Designing a minibinder against ParE

The target is the plasmid stabilization system protein ParE, from Flavobacterium.

Target sequence: MRKLVLTTLARENLKDVFEFIEAEFGVNSRVKFANKVSKSLNLIVKNPELFPKSELNIRIHKCVITKQSTLYYTYTIKEIKVLSVFDTRQNPSKIKKFI

Starting binder sequence: MKAYEDLSHAEQAEVLRKAAEKQAKSMAPKDRKKVEKLLKEAEKMGPEEAAGRLLADFLQIVLSLPNEEEASTKLTGFLAALGEFEQ

Here is the predicted structure of the unmutated complex.
């Protein structure tokens, strides 16, 4: 099994989304979102080619967690590196520019 | 072979409890105490709530660890336990 590495940026991104969702929609919504994140990470670990490559960089894959949240990662033989997570509910006007 | 998502909520909660306990053993006392508190709270919940809260709250504890390498190692070990059960 590849080691799953979360960059400092990706960890901060996820923490911010969790805090936002809990503040706006309550703890049950955060729990549901965290379960989707975990399911997405497990799928990536099992098959890192499962999700499409980014249009701007063919080395980077993107995994849509929800309609509002996308996770970006790369991988090697030994590891999967989660680079960032975007959630449009926090900054809806800026996130579409990067895709 | 049964996948984690095909388990009952009680079985899922037990898998998550064991995985969280295993990862907490090597955490600093401050962070280990957070996991121990989570485990105690989960014992008072019904199975569906416990499974959801164990997964979500352990992930949040790991994301808050100050050391990137430790956070990555703990998350990898936690998710691997879910895969080992499925296998």
């Amino acid at each position: 099994m590849r080691k799953l590495v979360l960059t400092t940026l990706a960890r901060e991104n996820l923490k911010d989304v969790f805090e936002f969702i809990e503040a706006e929609f309550g703890v049950n919504s955060r729990v549901k979102f965290a379960n989707k994140v975990s399911k997405s990470l497990n799928l990536i670990v099992k098959n890192p080619e499962l999700f499409p490559k980014s249009e701007l960089n063919i080395r980077i894959h993107k995994c849509v967690i929800t309609k509002q949240s996308t996770l970006y990662y790369t991988y090697t033989i030994k590891e999967i590196k989660v680079l960032s997570v975007f959630d449009t509910r926090q900054n809806p006007s800026k996130i579409k520019k990067f895709i | 072979m049964k996948a984690y998502e095909d388990l009952s909520h009680a079985e899922q909660a037990e898998v998550l409890r064991k995985a969280a306990e295993k990862q907490a053993k090597s955490m600093a006392p401050k962070d280990r105490k957070k996991v121990e508190k989570l485990l105690k709270e989960a014992e008072k919940m019904g199975p569906e709530e416990a499974a959801g809260r164990l997964l979500a709250d352990f992930l949040q504890i790991v994301l808050s660890l100050p050391n990137e390498e430790e956070a990555s190692t703990k998350l990898t070990g936690f998710l691997a336990a879910l895969g080992e059960f499925e296998q």

All structures and outcomes here come from computer prediction, and none has been confirmed by experiment.

What happens when the binder takes L55I and S72Y together? Its Leu55, in helix 3, rests against the target's Asn35 and Ser38, while its Ser72, in helix 4, touches target Val5 and hydrogen-bonds to the Leu6 backbone. The variant is predicted to bind far worse, so the starting design remains the reference, the best design so far. Ile55 no longer reaches Ser38. Tyr72 keeps the hydrogen bond, but nearby binder residues lose their hold on target Lys3, Leu6 and Thr7. The ring may crowd helix 4 away from the target's strand, though either mutation could contribute.

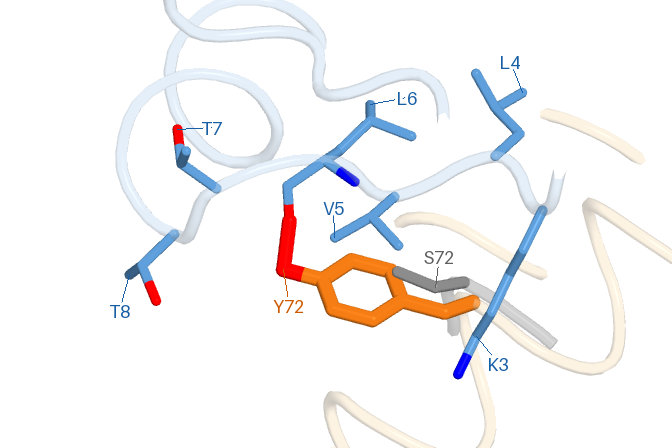
S72Y beside target residues Lys3 to Thr8, with the old side chain in gray, the new one in orange and the target's residues in blue. The close-ups each come from a single predicted structure, whose polar contacts are dashed; the text follows the consensus of the predictions, so the two can differ.

How does the binder respond to G52I, R53F and L65T? Gly52 grazes target Val31 and Asn35, Arg53 sits near the like-charged target Arg30, and the loop residue Leu65 makes a backbone hydrogen bond with target Arg11. Predicted binding is far worse, and the reference stays. The binder cannot be placed with confidence, so there are no new contacts to interpret. Isoleucine may not fit where glycine lay so close to the target, but that is a guess.

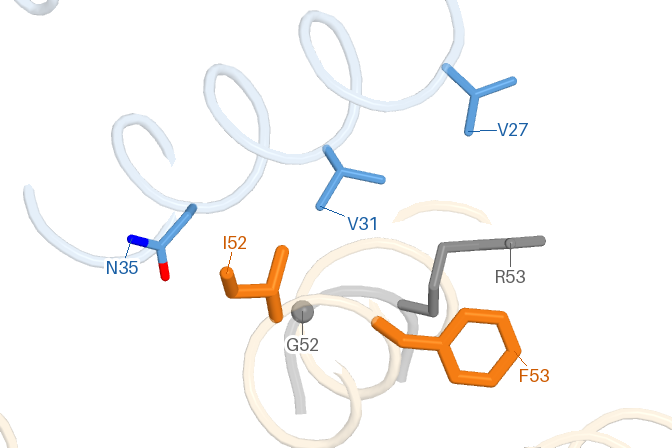
G52I and R53F with target Val27, Val31 and Asn35.

What about L55H with D57Q? Binder Leu55 lies against target Asn35 and Ser38, and binder Asp57 forms a salt bridge with target Arg30. This pair is predicted to bind worse and is dropped. His55 hydrogen-bonds to both polar neighbors, but Gln57 makes no lasting contact. Losing the charge pair plausibly costs more than the new bonds return, although the histidine could also be a poor fit.

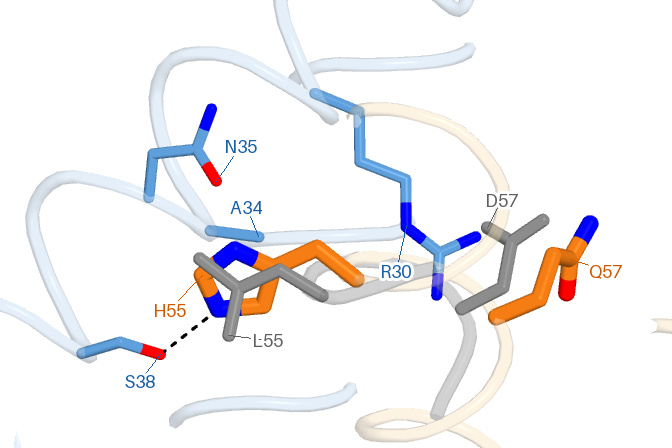
L55H and D57Q with target Arg30, Ala34, Asn35 and Ser38.

What does E68D do alone? Binder Glu68, in helix 4, touches target Thr7 and hydrogen-bonds to both the backbone and side chain of Thr8. The variant is predicted to bind better and becomes the reference. Asp68 keeps both bonds, nestles against Thr8 and adds a salt bridge with target Arg11, while binder Arg53 gains contact with target Val31. Being one carbon shorter seems to put the same negative charge where it can serve Thr8 and Arg11 at once.

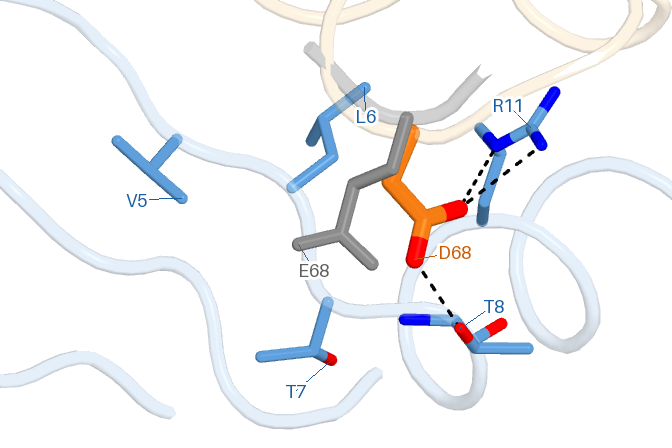
E68D with target Val5 to Thr8 and Arg11.

Now what follows from D68H and E69M? Binder Asp68 holds target Thr8 and Arg11, and binder Glu69 pairs with target Lys3. The prediction is far worse binding, so both acids stay. His68 merely leans on Arg11, Met69 hardly reaches Lys3, and binder Gln60 loses its hydrogen bond to target Arg30. The likely cause is the combined loss of two salt bridges and the bonds to Thr8.

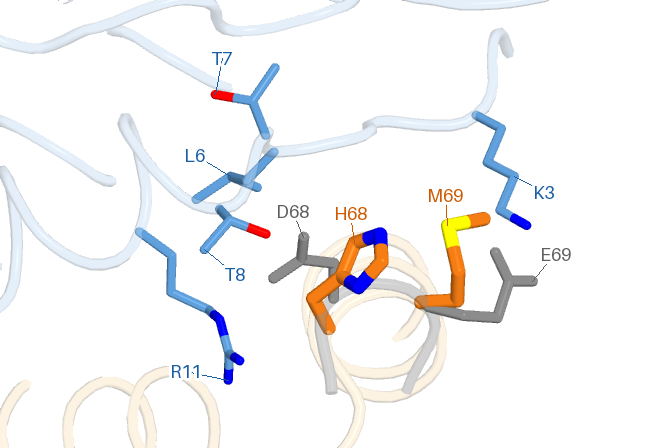
D68H and E69M with target Lys3, Leu6, Thr7, Thr8 and Arg11.

How do two aromatic rings, D68Y and A71F, fare here? They replace the binder's Asp68, bonded to target Thr8 and Arg11, and its Ala71, which sits against Arg11. This variant is predicted to bind far worse and is set aside. Tyr68 touches only target Val5, and Phe71 meets Leu6 and Arg11, while binder Ser72 and Leu75 both let go of Leu6. The rings probably trade precise polar contacts for bulk that displaces helix 4.

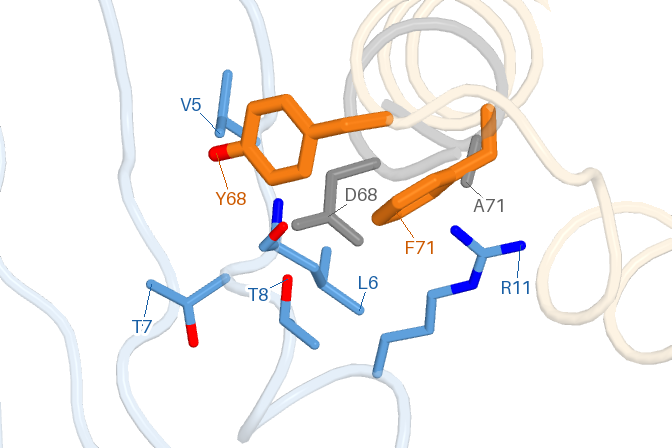
D68Y and A71F with target Val5 to Thr8 and Arg11.

What if bulk moves one turn along helix 4, through L79A and G83L? Binder Leu79 contacts target Leu41, whereas Gly83 has no stable partner. The pair is predicted to bind better, and both mutations enter the reference. Ala79 only brushes target Met1, Leu4 and Asn42, but Leu83 settles against Met1, Val45 and Lys46. The gain could come from covering this largely nonpolar patch, from replacing a glycine that favors helix poorly, or from relieving crowding at 79.

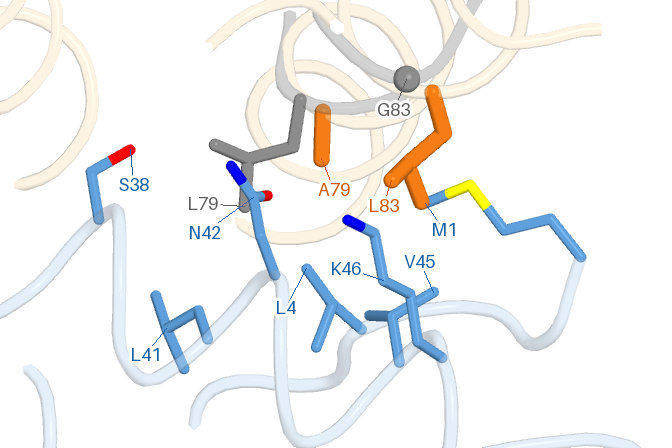
L79A and G83L with target Met1, Leu4, Ser38, Leu41, Asn42, Val45 and Lys46.

Does L75M make a difference? Binder Leu75 lies on the target's Leu4 and Leu6. Predicted binding is about the same, and the reference keeps leucine. Met75 covers the same two residues, and binder Asp68 picks up a contact with target Thr7. This hydrophobic spot appears to accept either of two similarly sized nonpolar side chains.

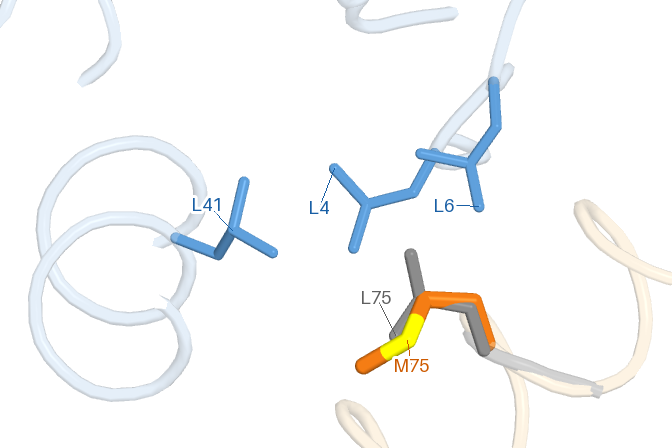
L75M with target Leu4, Leu6 and Leu41.

And S72N, which exchanges one polar residue for another? Binder Ser72 touches target Val5 and bonds to the Leu6 backbone. The variant is predicted to bind worse, so serine stays. Asn72 preserves both contacts, yet binder Asp68 loses its bond to the Thr8 backbone, and binder Glu69 and Glu86 lose their salt bridges with target Lys3 and Lys46. As with tyrosine, a larger side chain here may shift the helix, with the cost appearing at other positions.

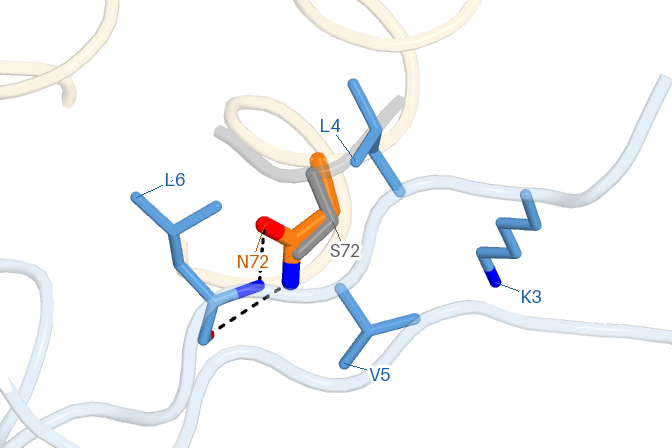
S72N with target Lys3, Leu4, Val5 and Leu6.

What does L65M do in the loop between helices 3 and 4? Binder Leu65 engages target Arg11 through a backbone hydrogen bond. Methionine is predicted to bind worse and is not kept. That bond survives, and binder Val62 adds another to Arg11, but Asp68 loses the target's Thr8 backbone and Ser72 slips off Val5. The leucine side chain may help position the start of helix 4, an indirect role that its own contacts would not reveal.

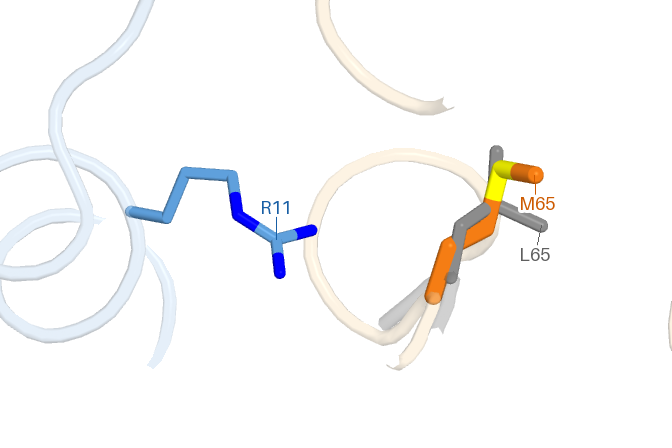
L65M with target Arg11.

What comes of combining L55N, L59M and N67S? In the binder, Leu55 rests on target Asn35 and Ser38, Leu59 on Phe18, and the loop residue Asn67 scarcely meets Arg11. The trio is predicted to bind better and becomes the reference. Asn55 hydrogen-bonds to Asn35 and Ser38, Met59 extends from Phe18 to Val37 and Ser38, and Ser67 makes a backbone hydrogen bond with Arg11. Binder Arg53 also no longer sits close to target Arg30. A polar residue facing polar partners and a flexible one reaching across a nonpolar surface both make chemical sense, but no single mutation can be credited.

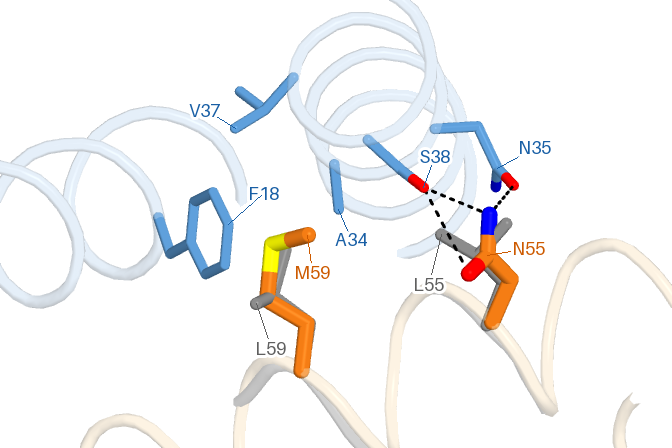
L59M and L55N with target Phe18, Ala34, Asn35, Val37 and Ser38.

Where do E5P and A56Q lead? Glu5, in a loop near the binder's N-terminus, forms a salt bridge with target Lys46 in the reference, and Ala56 sits against target Val31. The variant is predicted to bind far worse and is discarded. No reliable arrangement of the complex emerges, so contacts cannot explain the result. Proline removes a charge and constrains the backbone, while glutamine may be too large for the space beside Val31.

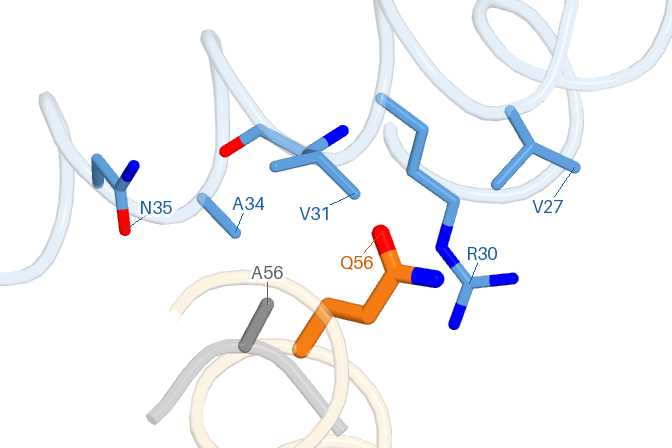
A56Q with target Val27, Arg30, Val31, Ala34 and Asn35.

What happens with N55L, V62L and L83G? Binder Asn55 bonds to target Asn35 and Ser38, Val62 just brushes Arg11, and Leu83 covers Met1, Val45 and Lys46. Binding is predicted to be worse, leaving the reference unchanged. Leu55 touches Ala34, Asn35 and Ser38 without hydrogen bonds, Leu62 still only brushes Arg11, and Gly83 loses its partners. Binder Glu5 and Gly52 also lose bonds to target Lys46 and Asn35, and Arg53 again approaches Arg30. The two reversions probably undo earlier gains, in unknown proportions.

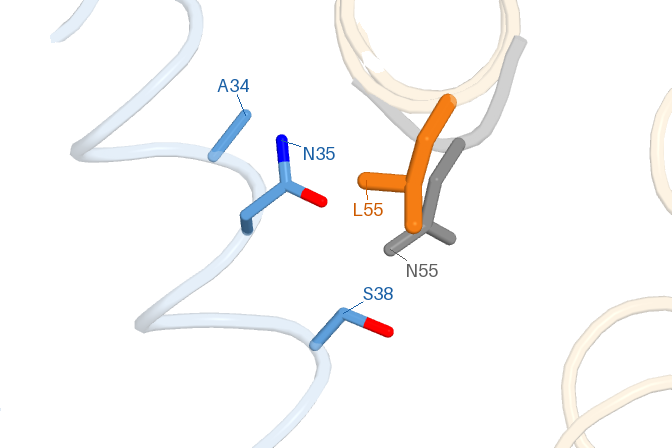
N55L with target Ala34, Asn35 and Ser38.

How about D68E, L83R and E86D, all in helix 4? Binder Asp68 holds target Thr8 and Arg11, Leu83 lies on Met1, Val45 and Lys46, and Glu86 pairs with Lys46. The variant is predicted to bind about as well as the reference, which stays. Glu68 keeps the bond to the Thr8 backbone and touches Leu6 and Thr7, but gives up the salt bridge. Arg83 still covers Met1 and Val45, though its charge is near Lys46, and Asp86 loses contact. The contacts do not explain why these losses cost so little, particularly since aspartate was favored at 68 when tested alone.

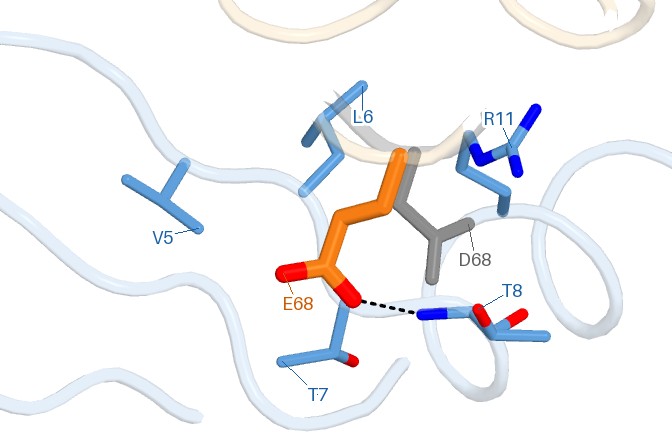
D68E with target Val5 to Thr8 and Arg11.

What does L83A show by itself? It trims the binder side chain that meets target Met1, Val45 and Lys46. Predicted binding hardly changes, and the reference retains Leu83. Ala83 only grazes Met1, so the leucine's packing appears dispensable. Leucine, arginine and alanine all favor a helix more than glycine does, which suggests that the earlier gain owed more to helix stability, or to L79A, than to covering the patch.

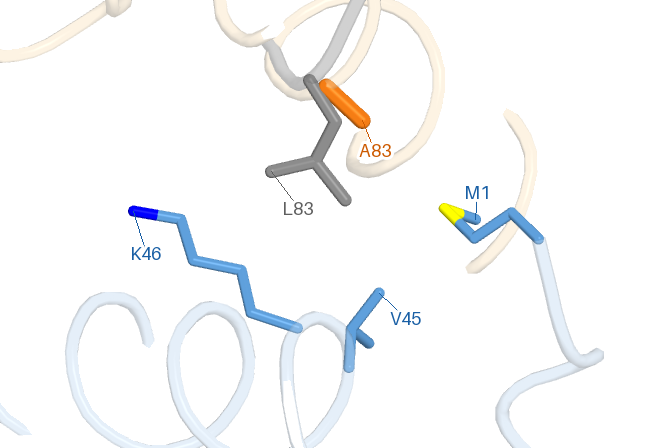
L83A with target Met1, Val45 and Lys46.

What is the effect of T76Y? Binder Thr76 hydrogen-bonds to the backbone of target Leu4. The variant is predicted to bind worse, and threonine stays. Tyr76 spreads over target Met1, Arg2, Lys3 and Leu4 but loses the hydrogen bond. Binder Leu63, Asp68 and Glu86 also lose contacts with target Arg11, Thr8 and Lys46, respectively. Broader contact apparently cannot replace a short hydroxyl side chain that meets the strand's backbone.

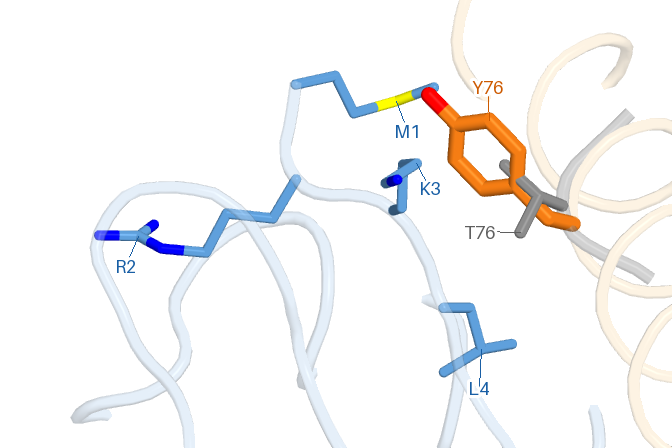
T76Y with target Met1 to Leu4.

The best design overall carries L55N, L59M, N67S, E68D, L79A and G83L. It is predicted to bind far better than the starting design, and its modelled interface is confident.

Final binder sequence: MKAYEDLSHAEQAEVLRKAAEKQAKSMAPKDRKKVEKLLKEAEKMGPEEAAGRLNADFMQIVLSLPSDEEASTKLTGFAAALLEFEQ

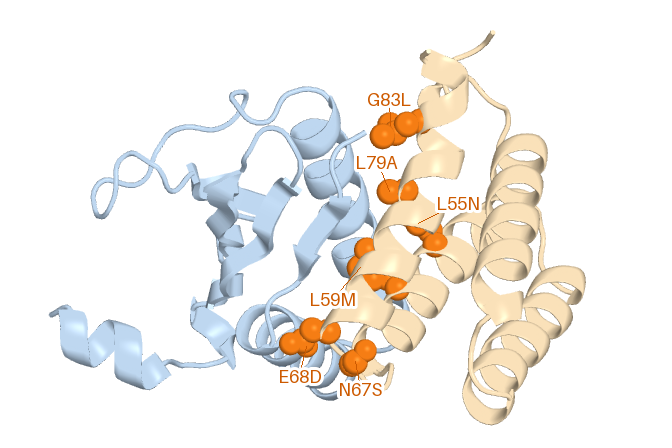
The final complex, with the target in pale blue, the binder in pale orange and the side chains that differ from the start as orange spheres.

So what does ParE want from a binder? Along the target's Leu4 to Leu6 strand, the predictions favor small hydroxyl side chains at binder positions 72 and 76 that bond to the backbone, with leucine or methionine at 75. They favor an acid at 68, with aspartate reaching both target Thr8 and Arg11, and a loop whose backbone also engages Arg11, with leucine retained at 65.

On helix 3, the favored design has nonpolar Met59 and Leu63 against target Phe18, small Ala56 against Val31, polar Asn55 facing Asn35 and Ser38, and Asp57 and Gln60 meeting Arg30. Several of these were changed only in combination, and Gln60 and Leu63 never were, so their individual worth is less certain. Position 83 accepts varied helix-forming residues alongside Ala79.

The predictions disfavor larger side chains at 72 and 76 and, on the evidence of combined mutations, rings at 68 and 71, bulk at 52 and 56, glycine at 83, and removal of the acids facing target Lys3, Arg11 and Arg30.